# Nanobody mutations against a DUF4406 domain-containing protein

The target was a DUF4406 domain-containing protein from Oscillospiraceae.

Target sequence: MKIYIAGKITGDPNYKSKFNAAHLSIVYQYDVPINPALLPAGLSKADYARICFAMIDTADKVMFLPDWQESPGARLEMEYCLYTGKDIEILPVIPEV

Starting nanobody, numbered sequentially along the chain: QVQLVESGGGLVQAGGSLRLSCAASGFTSRISFMAWYRQAPGKEREWVAAISAFNGNAKYADSVKGRFTISRDNAKNTVYLQMNSLKPEDTAVYYCYVDSDRDYWGQGTQVTVSA

All structures and outcomes described here were computed, and none was measured in an experiment.

## D99A/D103P

With D99A/D103P in CDR3, the nanobody was predicted to bind better than the starting design. Alanine gave up the salt bridge from D99 to target R75, while P103 rested against R75, which D103 had only grazed. Framework Y37 also lost its hydrogen bond to target Q69. Proline may have steadied the loop, but neither mutation was tested alone. This design became the reference.

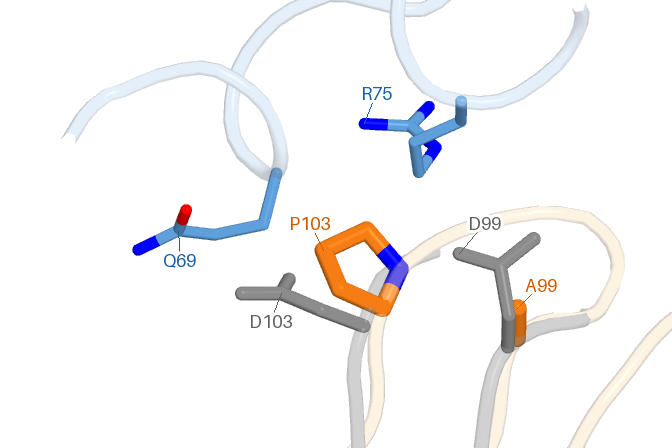
D99A/D103P beside target Q69 and R75, with old side chains gray, new ones orange and target residues blue. Each close-up shows one of several predicted models, with close polar atoms joined by dashes; some don't hold up in repeat predictions, and the text doesn't count them.

## S52N/Y97A

S52N/Y97A sent computed binding sharply down. In the reference, S52 in CDR2 lay against target L82, and Y97 in CDR3 against target W68 and Q69. The variant could not be placed reliably, so crowding by asparagine and loss of the aromatic ring were both only possible causes.

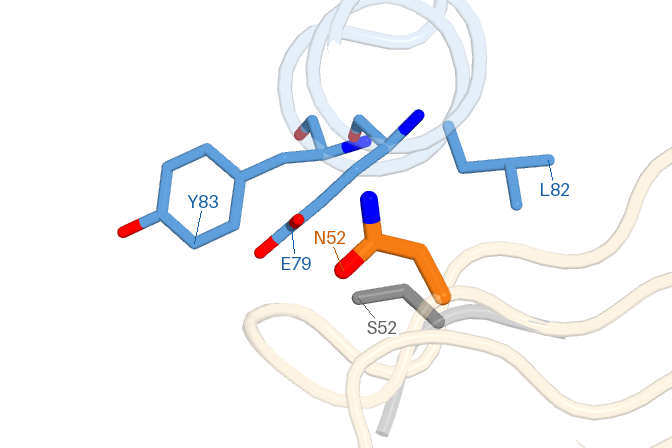
S52N, overlaid on the reference pose, near target E79, L82 and Y83.

## A50L/N57K

The modelled interface deteriorated greatly with A50L/N57K in CDR2, leaving no dependable binding geometry. A50 had touched target L82, and N57 had hydrogen-bonded to the backbone of target L82 and Y83. Leucine may have been too bulky, or lysine too long to keep those bonds.

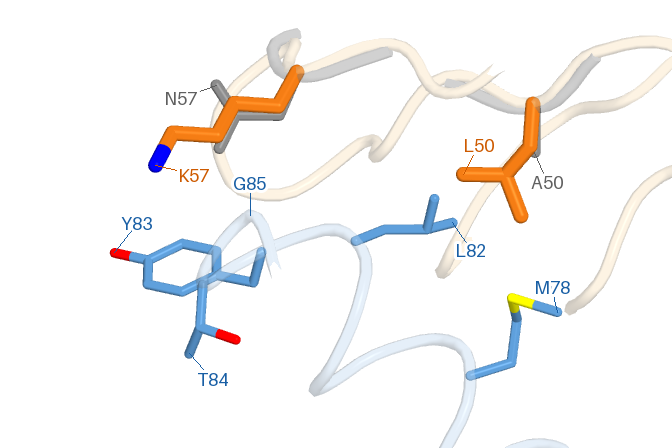
A50L/N57K, overlaid on the reference pose, near target M78, L82 and Y83.

## F33W

F33W in CDR1 was predicted to bind far worse. F33 had nestled among target W68, M78, E79 and L82. The mutant's placement was uncertain, but the site plausibly had no room for a ring system larger than phenylalanine's.

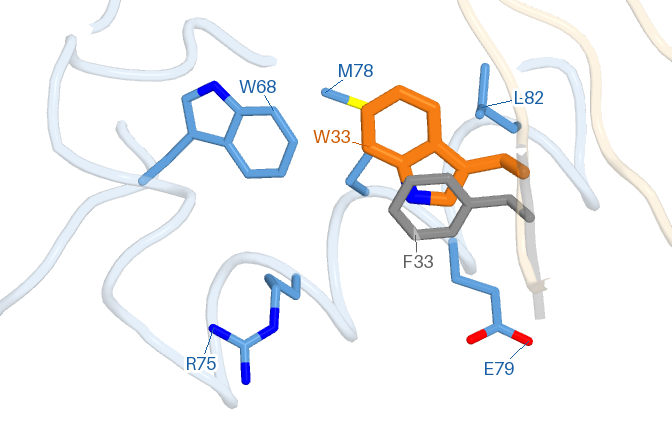
F33W among target W68, M78, E79 and L82.

## N55L

Computed binding fell steeply with N55L in CDR2, and no trustworthy complex emerged. N55 had leaned on target Y83 and hydrogen-bonded to its backbone. Leucine is similar in size but has no polar group, which suggested that the hydrogen bond mattered.

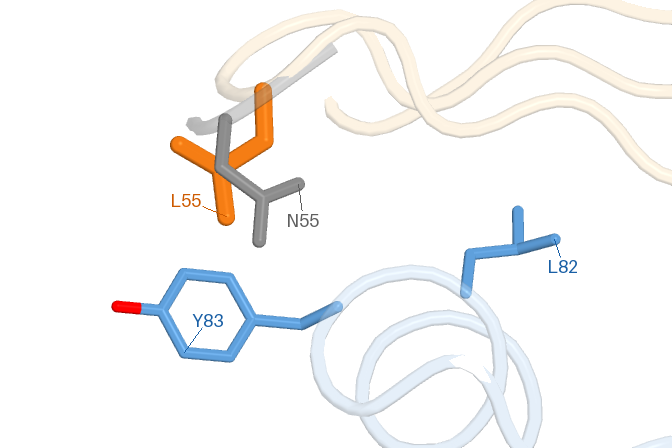
N55L beside target L82 and Y83.

## N57L

N57L, also in CDR2, made the modelled interface deteriorate severely. Its orientation on the target was unresolved. A hydrocarbon side chain could not replace the amide's bonds to the backbone of target L82 and Y83, a likely reason for the loss.

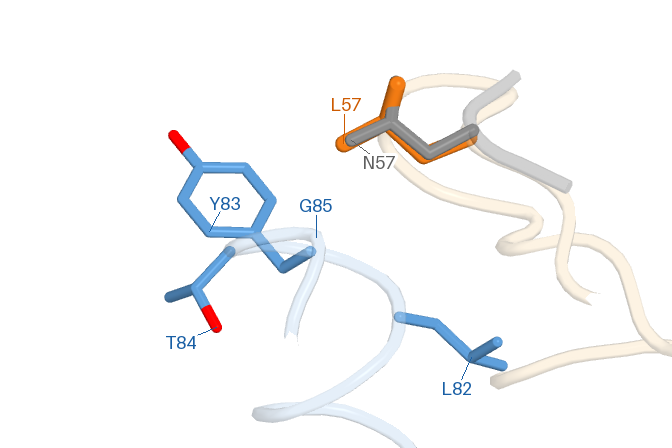
N57L near target L82, Y83, T84 and G85.

## D101S

The CDR3 mutant D101S was predicted to bind much worse and had no reliable placement. D101 had only brushed target R75 in the reference, so its contacts did not explain the result.

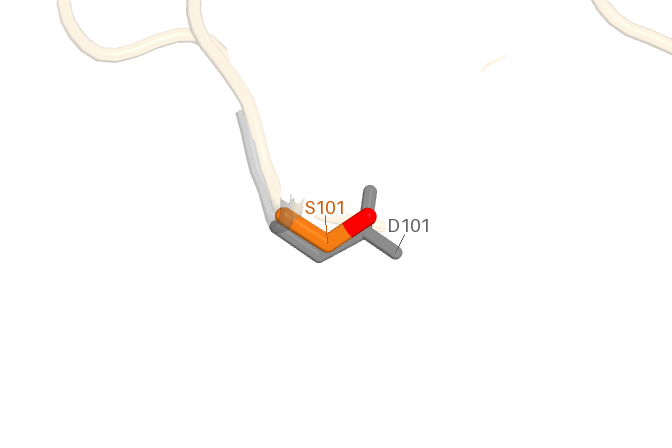
D101S, with no target residue close enough to be drawn.

## S52N/K59R

With S52N/K59R in CDR2, computed binding went far down and the pose became uncertain. Besides the S52 contact with target L82, the pair put much at stake: K59 had lain along target L82, G85 and I88, hydrogen-bonded to the G85 backbone and formed a salt bridge with D87. Arginine kept the charge but has a broader tip. Either mutation could have been responsible.

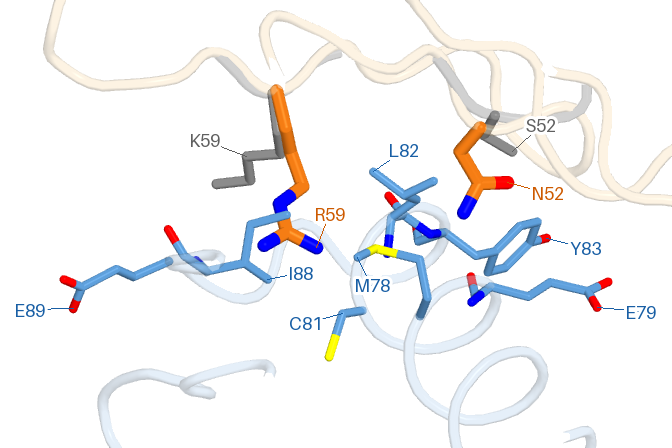
S52N/K59R, overlaid on the reference pose, near target E79, L82, Y83 and I88.

## S32R/K59Y

The modelled interface deteriorated badly under S32R/K59Y. S32 in CDR1 had touched target E79, and arginine put a long, positive side chain there. Tyrosine removed the charge that had paired K59 with target D87. Without a credible complex, the two effects could not be separated.

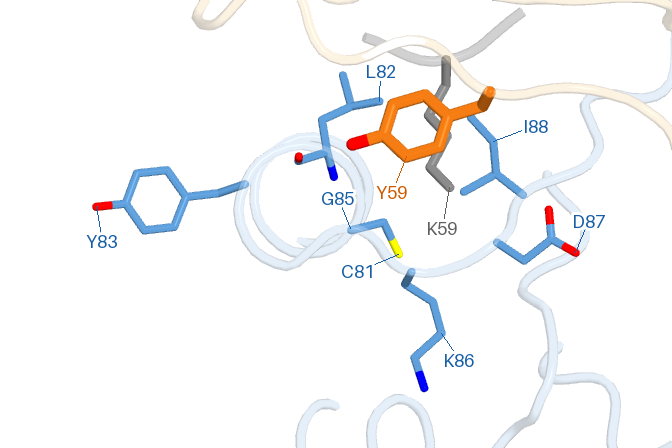
K59Y near target L82, G85, D87 and I88.

## S52T

S52T alone was predicted to bind far worse, with no settled position on the target. Threonine keeps the hydroxyl and adds just a methyl group, so the space between CDR2 and target L82 was probably tight. Both designs carrying the larger asparagine fitted that reading.

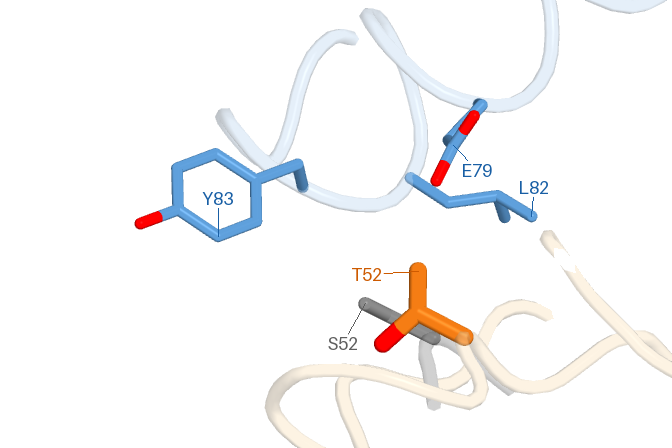
S52T near target E79, L82 and Y83.

## S32P/N57D

Computed binding dropped heavily with S32P/N57D, and the complex was poorly defined. Proline may have distorted CDR1 where S32 met target E79. Aspartate resembles N57 in shape but cannot donate side-chain hydrogen bonds, which may have cost the links to the backbone of target L82 and Y83.

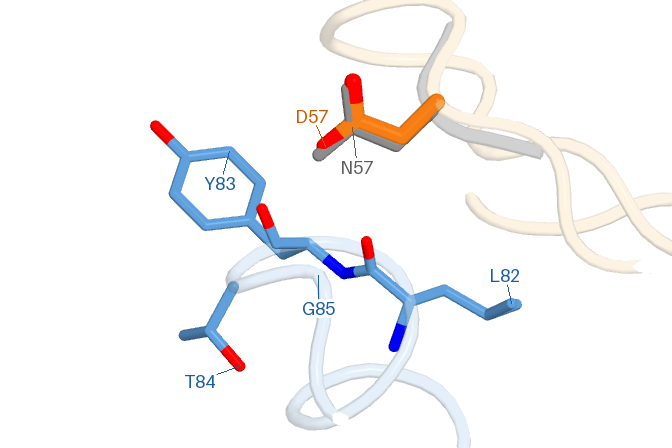
N57D, overlaid on the reference pose, near target L82, Y83, T84 and G85.

## F33Y/F54I

F33Y/F54I was predicted to bind worse, though the drop was less severe than the preceding ones. Tyrosine added a hydroxyl to the largely nonpolar site at target W68, M78 and L82, while isoleucine replaced a CDR2 ring that had rested on target E79 and Y83. The new contacts were too uncertain to assign a cause.

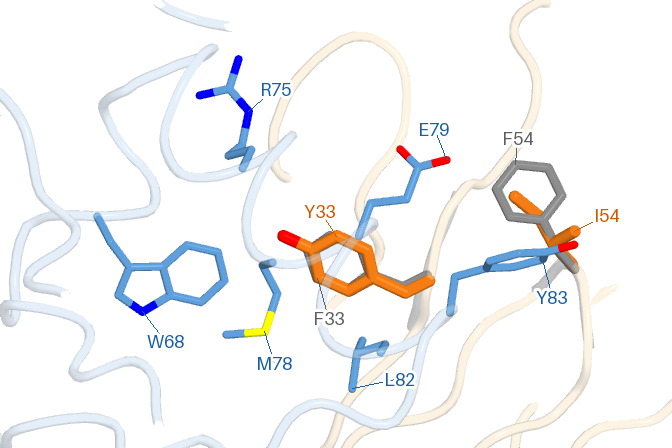
F33Y/F54I near target W68, M78, E79, L82 and Y83.

## N55I

With N55I, the modelled interface again deteriorated sharply and no dependable arrangement was found. Like leucine, isoleucine could not offer a side-chain hydrogen bond to the backbone of target Y83, so a different hydrophobic shape apparently did not help.

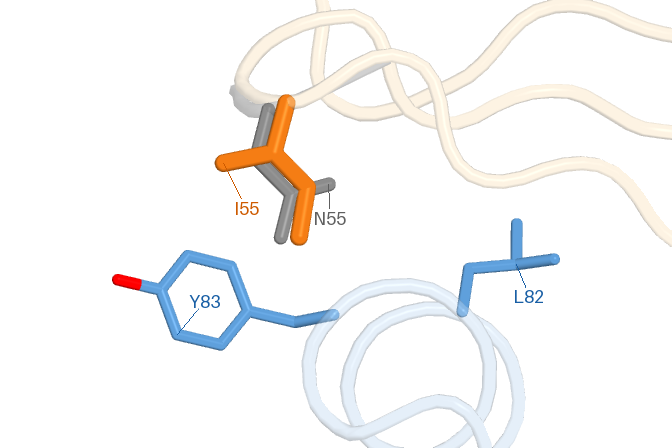
N55I beside target L82 and Y83.

## F33W/N55M

F33W/N55M took computed binding a long way down, leaving the pose in doubt. Tryptophan by itself had already done so at the site between target W68 and L82. The design therefore said little about methionine in place of the amide facing target Y83.

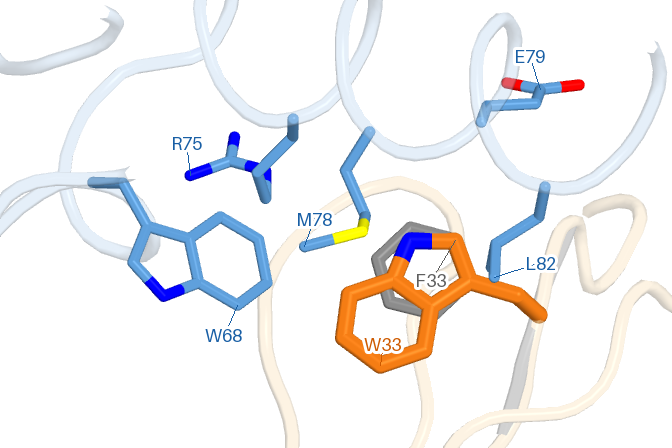
F33W, overlaid on the reference pose, among target W68, M78, E79 and L82.

## I51Y/N55F

The CDR2 pair I51Y/N55F was predicted to bind much worse and could not be positioned with confidence. I51 had scarcely reached target L82, so tyrosine there may have disturbed the nanobody itself. Phenylalanine once more removed the amide that had bonded to target Y83.

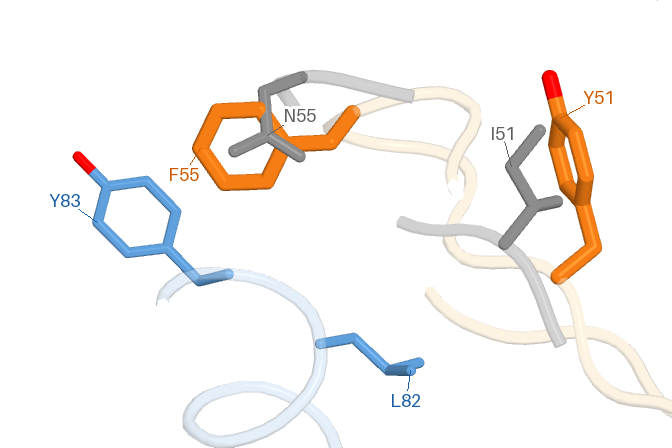
I51Y/N55F near target L82 and Y83.

## F54N/A99D

The modelled interface improved with F54N/A99D. F54 had simply lain against target E79 and Y83, whereas N54 kept the Y83 contact and hydrogen-bonded to E79. Restoring D99 replaced an alanine that had no stable partner and brought back the salt bridge with target R75. In the framework, E44 shifted from target V93 to P92, and R45 gained a backbone hydrogen bond with V93.

Both mutations gave a charged target residue a polar partner, though their shares of the gain were unknown. This design, which retained P103, became the reference.

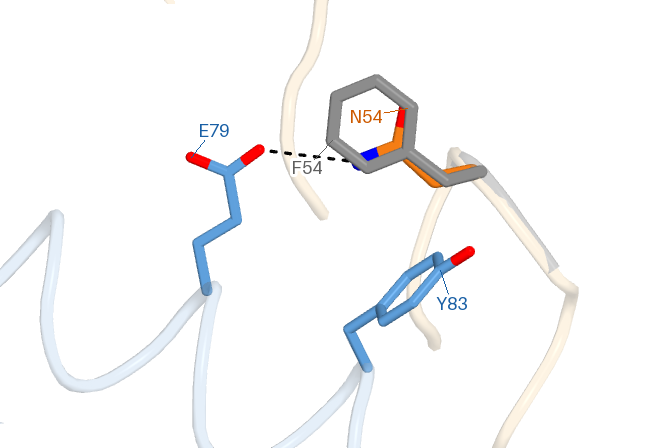
F54N beside target E79 and Y83.

## Y97H/S100R

Computed binding went down sharply with Y97H/S100R in CDR3. H97 still touched target W68 and hydrogen-bonded to Q69, against which Y97 had rested. S100 had skimmed target R75, but R100 found no lasting partner. Framework W105 gained contact with target Q69, while S32 lost target E79. The smaller ring or a positive charge near R75 may have been unfavorable, though neither was isolated.

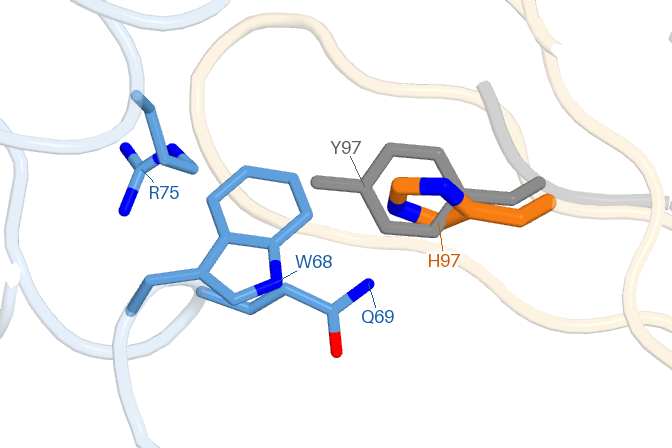
Y97H near target W68, Q69 and R75.

## S32R

S32R alone was predicted to bind far better, and it became the reference. Arginine kept the serine's contact with target E79 and added a salt bridge, which apparently outweighed its closeness to the positive target R75. Y37 gained a hydrogen bond to target W68, and the S100 backbone gained one to R75. E44 returned from target P92 to V93, and R45 lost its bond there.

The result suggested that K59Y had been the liability in S32R/K59Y, although that design also differed at positions 54 and 99.

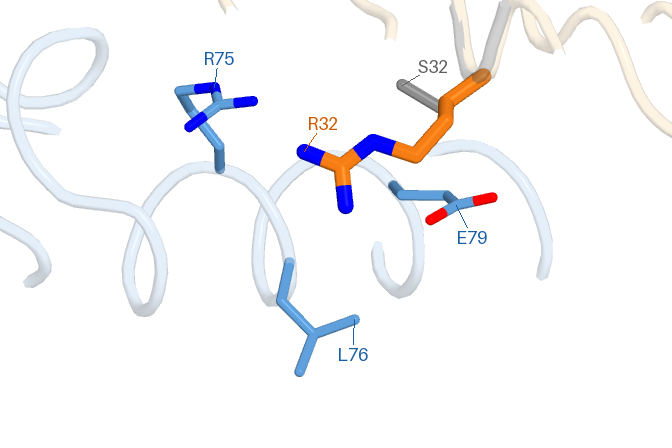
S32R near target R75, L76 and E79.

## The final design

The best design carried S32R/F54N/D103P, with position 99 back at its original aspartate. It was predicted to bind far better than the starting nanobody, with a confidently modelled interface.

Final sequence: QVQLVESGGGLVQAGGSLRLSCAASGFTSRIRFMAWYRQAPGKEREWVAAISANNGNAKYADSVKGRFTISRDNAKNTVYLQMNSLKPEDTAVYYCYVDSDRPYWGQGTQVTVSA

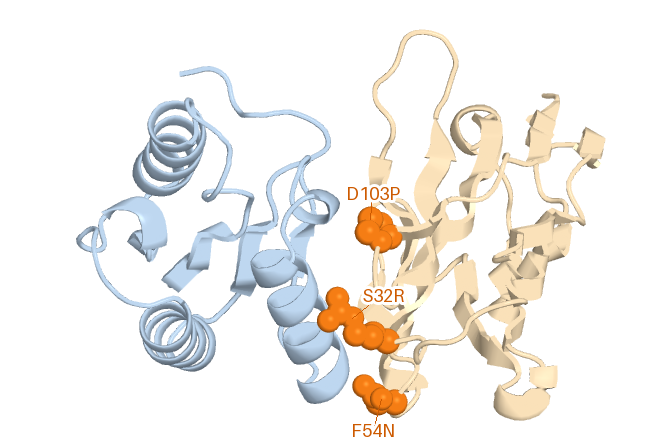
The whole final complex, with the target pale blue, the nanobody pale orange and side chains that differ from the start as orange spheres.

## What the target wants from a binder

The predictions favored complementary polar partners for the target's helical R75 and E79. Nanobody R30, R32 and N54 surrounded E79, with R32 the only gain shown by a single mutation. R75 was met by D99, P103 and the backbone of S100 and D101. The aspartate at 101 was worth keeping, for unclear reasons.

The nonpolar surface appeared to need a close fit: phenylalanine at nanobody position 33 among target W68, M78 and L82, and small residues at 50 and 52 against L82. Nanobody Y97 covered target W68 and Q69, while framework W47 covered the strand residues I88 and I90.

At the end of the helix and the following loop, the predictions favored asparagines at nanobody positions 55 and 57, bonding to the backbone at target L82 and Y83, and lysine at 59, reaching target G85 and D87. They disfavored hydrophobic replacements for either asparagine and extra bulk at 33 or 52. Changes at 50, 51, 59, 97 and 100 appeared only in pairs predicted to bind worse, so the case against each was less certain.